Side-chain replacements in a minibinder against a bacterial repressor

The target is the DNA-binding transcriptional repressor of flagellar, motility and chemotaxis genes from Phyllobacteriaceae, possibly just one domain of it.

Target sequence: MNAPLNHPLPLLDLDVLRTFVAIAETGSFTTAANAVFRTPSAVSMQIKKLEDILGRSVFARDARSVTLTTDGEMLLGYARRLLSINREVVSKFIIPDIVGVVRLGSPDDYGERVLHMS

Starting minibinder sequence: SLEESERKQQLWAFMFPYQEVIAMVKASEGEDKKAALDKLYDLFEDYMDAFENNDEAGEKAVVKKMVAVLEDYDEDIAAKAKELFKEMLQ

All structures and changes in binding described here are computational predictions, and none has been confirmed by measurement.

The first design makes the replacement F16→D in the binder's first helix. Its predicted affinity sinks below that of the starting sequence. An aromatic ring gives way to a small, charged carboxylate, but neither version docks in a reliable position, so there are no contacts to explain the drop. The starting sequence remains the working design.

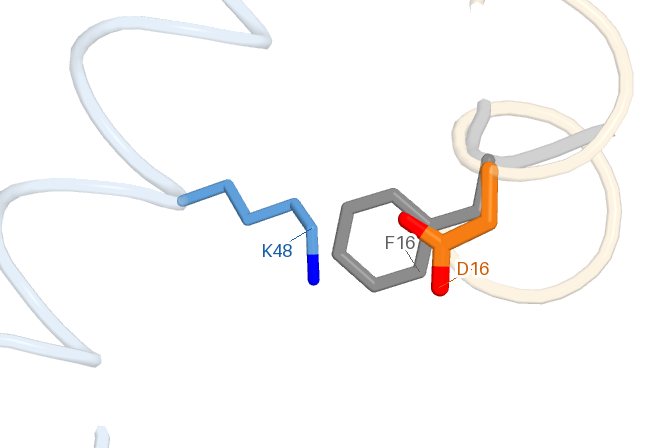
F16→D near target K48, with the old binder laid onto the new pose, the old side chain in gray, the new one in orange and target residues in blue. The close-ups each come from a single predicted structure, whose polar contacts are dashed; the text follows the consensus of the predictions, so the two can differ.

Swapped into the working design, M15→K is predicted to impair binding. It puts a positive charge in place of a flexible hydrophobic side chain in the first helix. The placement on the target is again uncertain before and after, leaving the cause open, and M15 stays.

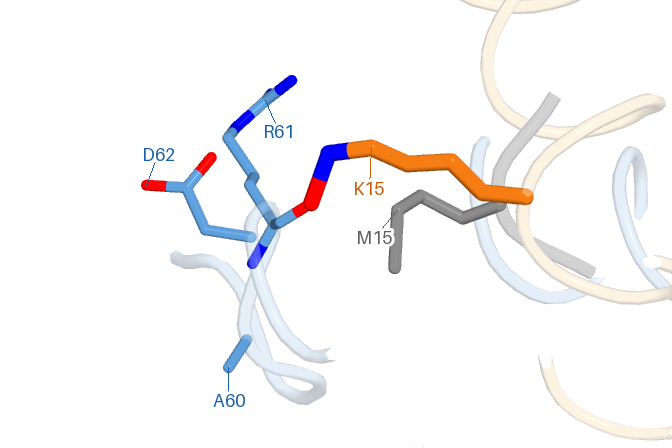
M15→K with target A60, R61 and D62.

The next design combines I22→E, E52→D, L84→V and E87→L, which together appear to compromise binding in the calculations. They span the binder's first, second and fourth helices. With no dependable model of the complex, the loss cannot be traced to any one of them, and none is kept.

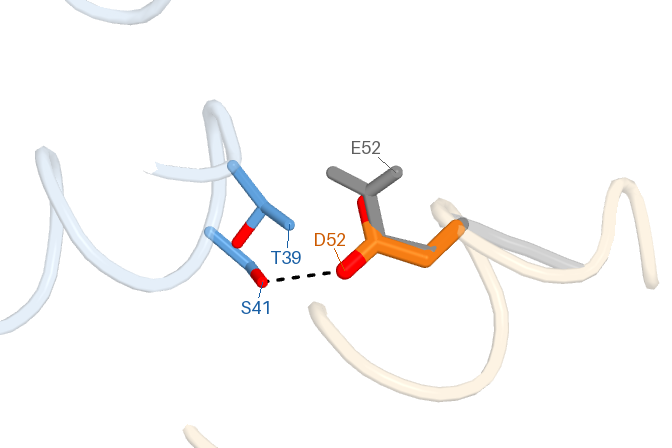
E52→D with target T39 and S41, the old binder laid onto the new pose.

With E52→W, the binder's computed affinity falls. The second helix loses a negative charge and acquires a bulky ring, but the binder still finds no clear seat on the target, so contacts offer no explanation. The working design is unchanged.

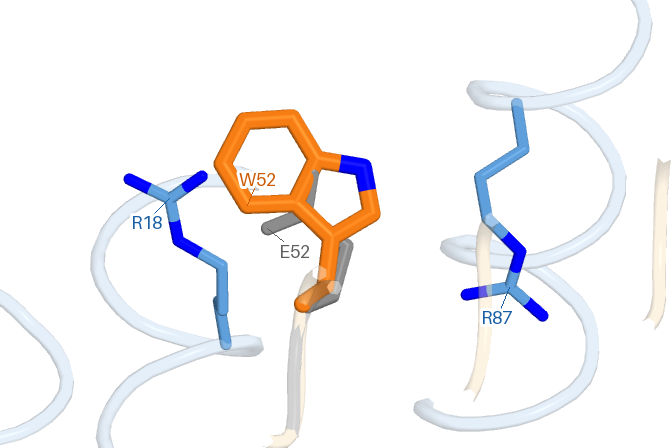
E52→W with target R18 and R87, the old binder laid onto the new pose.

For K34→E, also in the second helix, predicted binding goes up sharply. The complex now takes a defined arrangement, yet E34 makes no consistent contact with the target, so the benefit seems to be indirect. Reversing the charge might stabilize the binder's fold, or ease its approach to a target surface bearing K48, R61 and R64. Both ideas are inferences. E34 enters the working design.

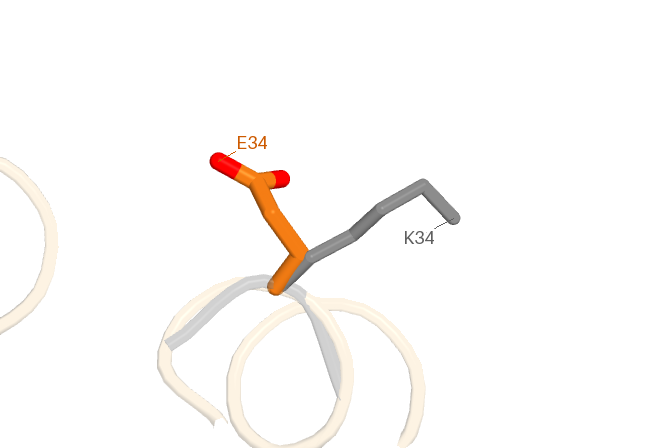
K34→E, with no target residue close enough to be drawn.

I read the prediction for Q9→M with E52→D as a gain for binding. In the binder's N-terminal loop, Q9 only grazes target S44, M45 and K48, whereas M9 packs against M45 and K48. Methionine suits such a spot, since both the target's methionine and the carbon stem of its lysine offer nonpolar surface. At binder position 52, the shorter aspartate preserves the salt bridge that glutamate makes with target R61. The added packing is a plausible source of the gain, although the two replacements are not separated. Both are carried forward.

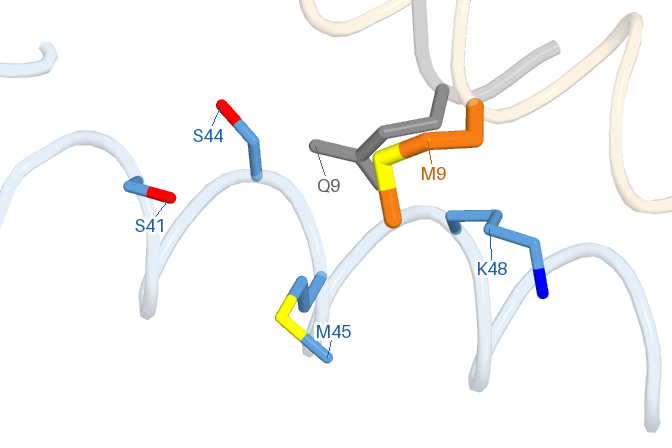
Q9→M with target S41, S44, M45 and K48.

The design carrying F16→H and Q19→W has a predicted affinity below that of the working design. Both sit in the first helix. Binder F16 lies against target F29, V43 and S44, and the more polar histidine keeps F29 and S44 while exchanging V43 for P40. Binder Q19 rests on target F29, S65 and V66 and hydrogen bonds to the backbone of D62 and S65. Tryptophan retains all of this and also reaches F59.

Elsewhere, binder K8 loses a salt bridge to the target's D52, and binder M9 leaves target M45. The new rings may shift the helix enough to disturb its neighbors, so an extra contact in one place need not improve the whole interface. Neither replacement is kept.

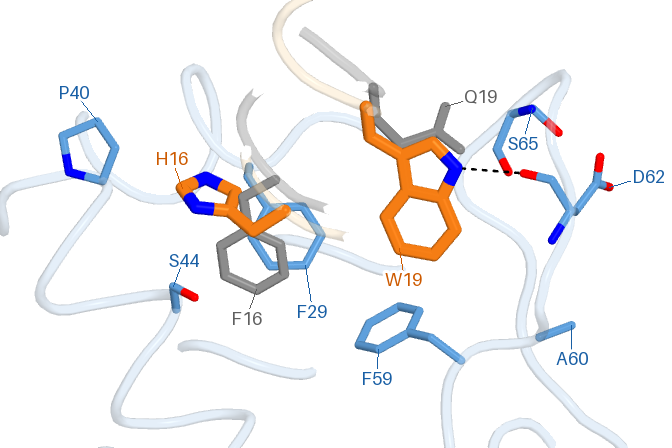
Q19→W and F16→H with target F29, P40, S44, F59, A60, D62 and S65.

Introduced alone into the first helix, I22→L impairs modelled binding. Isoleucine just brushes target A63 and R64, while leucine packs against R64, so the contacts do not account for the loss. The two side chains are the same size but branch differently, and isoleucine may fit the binder's own structure better. I22 stays.

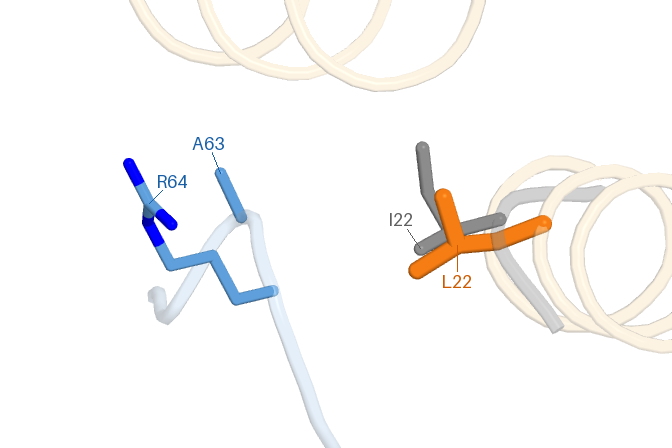
I22→L with target A63 and R64.

According to the calculations, S5→D, Q10→V, A13→D and M48→L together appear to boost binding. In the N-terminal loop, binder position 5 gives up a hydrogen bond to target K48 and no longer holds any lasting contact. Position 10 goes the other way: glutamine has no stable partner, but valine packs against target S44, M45 and K48. In the first helix, D13 adds a hydrogen bond to target S44 that alanine's methyl group cannot make. In the second helix, L48 lies against target R61, as methionine does.

The surrounding contacts rearrange too. Binder R7 now hydrogen bonds to the backbone of target S41 and packs against M45, and binder L11 meets target R61. Binder M9 leaves target M45 and K48, and the salt bridge from binder K8 to target D52 disappears. Valine seems to take over the nonpolar patch from M9, with new hydrogen bonds alongside it. No single replacement can be credited, and all four join the working design.

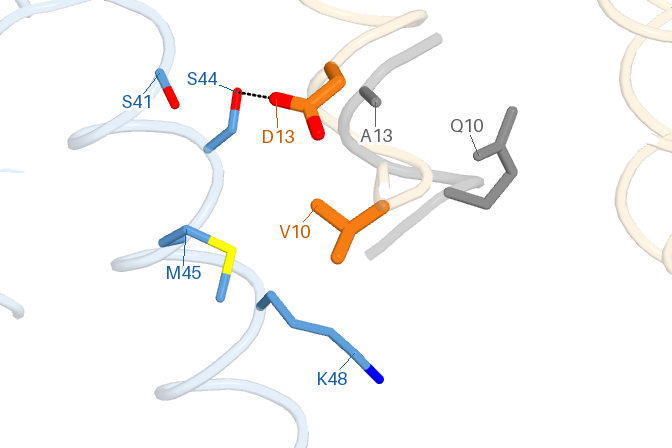
Q10→V and A13→D with target S41, S44, M45 and K48.

With F16→N and L48→V, predicted affinity falls steeply. In the working design, binder F16 covers a largely hydrophobic patch formed by target F29, T30, A33, P40 and V43. The small, polar asparagine reaches only F29. Binder V48 still packs against target R61, as leucine does.

Nearby, binder Y18 loses its hydrogen bond to the backbone of target A63, and binder Q19 stops packing against F29 and S65. New contacts from binder M15 to target R61 and from Q19 to A63 evidently do not compensate. Uncovering the hydrophobic patch is the likeliest cause, though the valine may contribute. Both replacements are dropped.

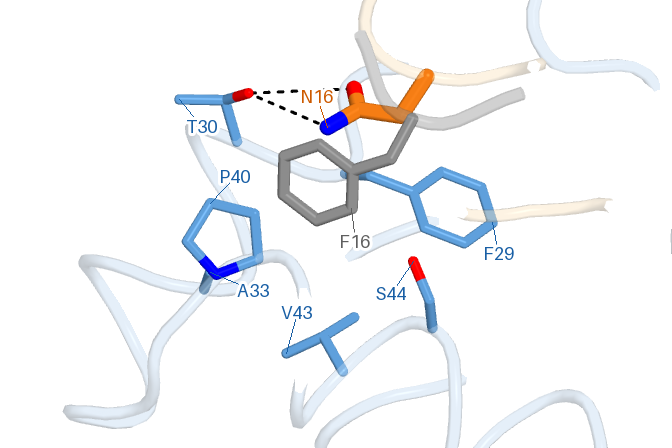
F16→N with target F29, T30, A33, P40, V43 and S44.

When I22→L is tried on the updated working design, computed binding goes down again. Leucine once more packs against target R64, where isoleucine only skims A63 and R64. This time binder R7 also loses its hold on the S41 backbone and M45 of the target, and binder V10 separates from M45. Closer packing at one end of the interface may tilt the other end away, although these losses are not seen with the earlier leucine design. Isoleucine is retained.

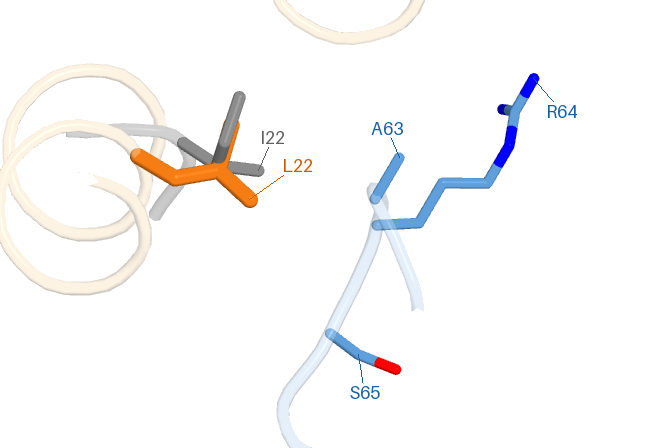
I22→L with target A63, R64 and S65.

I take the prediction for F16→H, E20→A, Y41→K and F44→I as a large loss for binding. The binder no longer has a well-defined position on the target. In the working design, F16 covers the patch around target F29, and E20 hydrogen bonds to target T30, which alanine's side chain cannot do. From the second helix, binder Y41 packs against target A63 and R64, and binder F44 against R61, D62 and A63. Losing broad rings probably weakens both helices' grip, and lysine could bring a positive charge close to R64. The individual effects cannot be separated, and the working design stands.

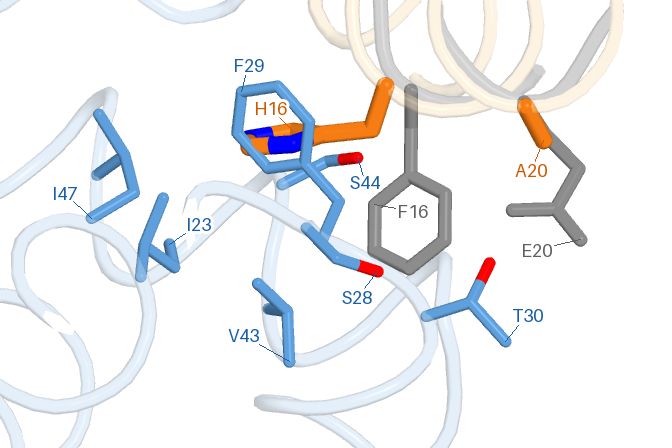
F16→H and E20→A with target I23, S28, F29, T30, V43, S44 and I47, the variant laid onto the earlier design's pose.

For the design with L11→Y and D32→E, predicted affinity sinks far below that of the working design. Binder L11, in the first helix, packs against target R61, but the larger tyrosine hardly reaches it. Binder R7 also loses its contacts with the S41 backbone and M45 of the target. Position 32 lies in a binder loop and has no persistent target partner with either acid. This points toward a poor fit for tyrosine, although an indirect effect of E32 is possible. Neither is adopted.

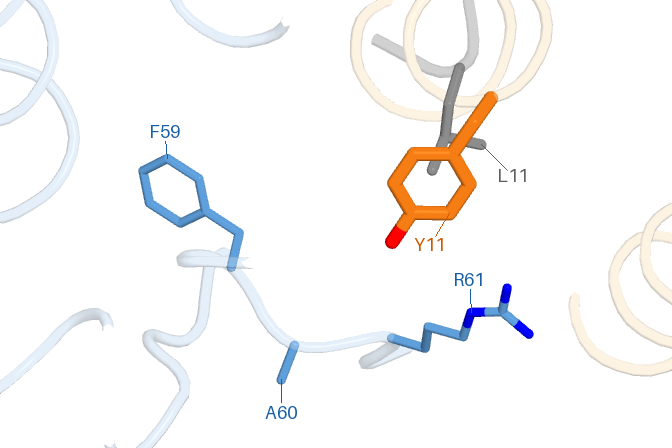
L11→Y with target F59, A60 and R61.

Swapped in together, R7→S, W12→L, Q19→V and Y41→Q are predicted to impair binding severely. No reliable docking remains. Binder W12 is a broad anchor in the first helix: it packs against target F29, S44, I47, K48, E51 and F59, and hydrogen bonds to E51 and, through its backbone, to S44. Leucine has neither the area nor the ring NH of tryptophan.

The other replacements shorten the arginine that reaches target S41 and M45, remove the amide that bonds to the backbone of target D62 and S65, and take away the ring lying on target A63 and R64. Any of these could contribute, and all four are discarded.

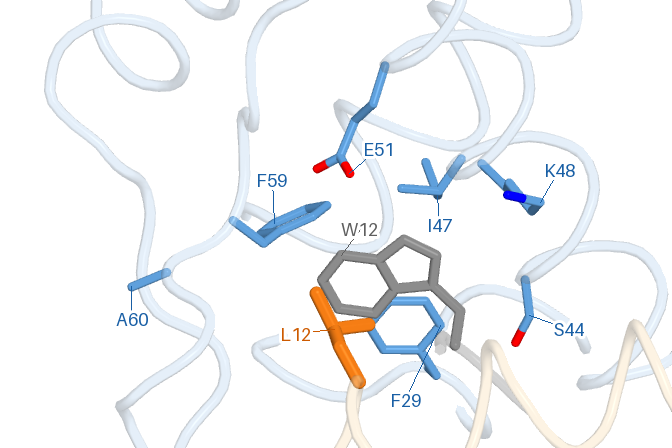
W12→L with target F29, S44, I47, K48, E51, F59 and A60.

In the calculations, V10→A, F16→L, Q19→R and F51→L appear to compromise binding heavily. The arrangement of the complex again becomes uncertain. Alanine offers less surface than valine to target S44, M45 and K48, and leucine less than phenylalanine to the patch around target F29. Arginine puts a long, charged side chain where glutamine fits beside target S65 and V66. Binder F51, in the second helix, has only a glancing contact with target R61 to lose. Reduced packing at several sites is a reasonable explanation, and the set is not carried forward.

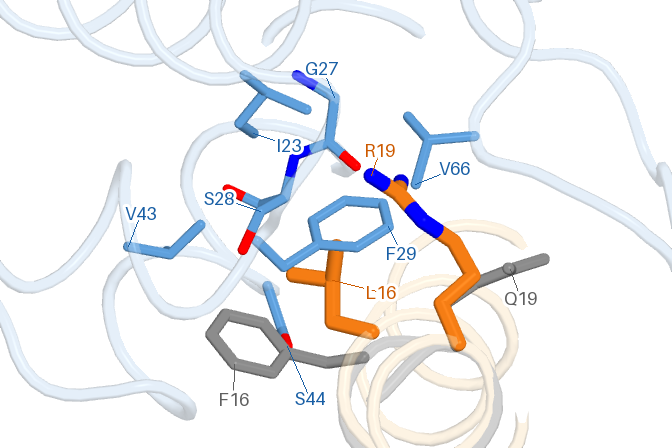
Q19→R and F16→L with target I23, G27, S28, F29, V43, S44 and V66, the variant laid onto the earlier design's pose.

With Q19→N, predicted affinity stays about where it is. Asparagine, one carbon shorter, still packs against target V66 but loses the packing on F29 and S65 and the hydrogen bonds to the D62 and S65 backbone. Meanwhile binder E20 gains a hydrogen bond to target S28, which may offset the losses. The contacts of glutamine therefore look replaceable, but with no clear gain the working design keeps Q19.

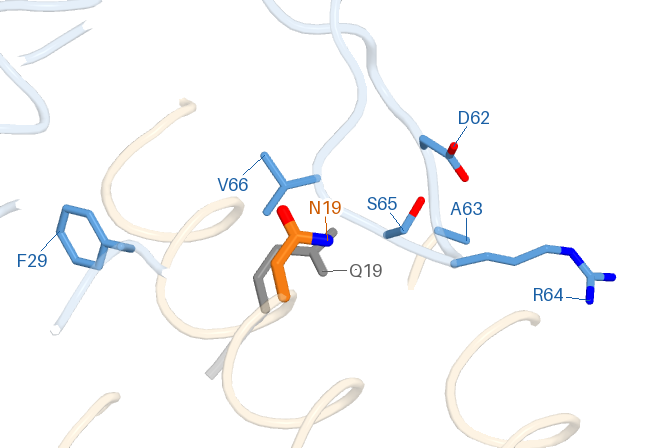
Q19→N with target F29, D62, A63, R64, S65 and V66.

The best design overall carries S5→D, Q9→M, Q10→V, A13→D, K34→E, M48→L and E52→D. It has a well-defined modelled interface and is predicted to bind far better than the starting sequence.

Final minibinder sequence: SLEEDERKMVLWDFMFPYQEVIAMVKASEGEDKEAALDKLYDLFEDYLDAFDNNDEAGEKAVVKKMVAVLEDYDEDIAAKAKELFKEMLQ

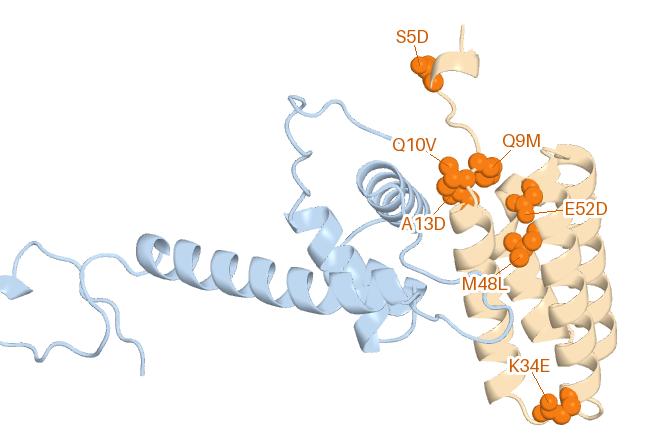
The whole final complex, with the target in pale blue, the binder in pale orange and the side chains that differ from the start as orange spheres.

For this target, the predictions favor two large aromatic anchors on the binder's first helix: W12 among target F29, I47, K48 and F59, and F16 across target F29, A33, P40 and V43. Beside them, compact nonpolar V10 covers target M45 and the stem of K48, while binder R7, D13 and E20 supply hydrogen bonds to target S41, S44 and T30, respectively.

Along the target's loop from R61 to V66, the favored design presents nonpolar L11, F44 and L48 to R61, with an acid at binder position 52 to pair with its charge. Binder Y41 lies against target A63 and R64, and binder Y18, Q19 and K26 hydrogen bond to the loop's backbone. Either glutamine or asparagine serves at position 19. Away from the interface, glutamate is strongly preferred to lysine at position 34.

The predictions argue against smaller or more polar residues at binder position 16 and against leucine at 22. They also caution against shrinking W12, removing the rings at 41 and 44, or putting bulkier residues at 11 and 19, although those changes appear only in combination with others.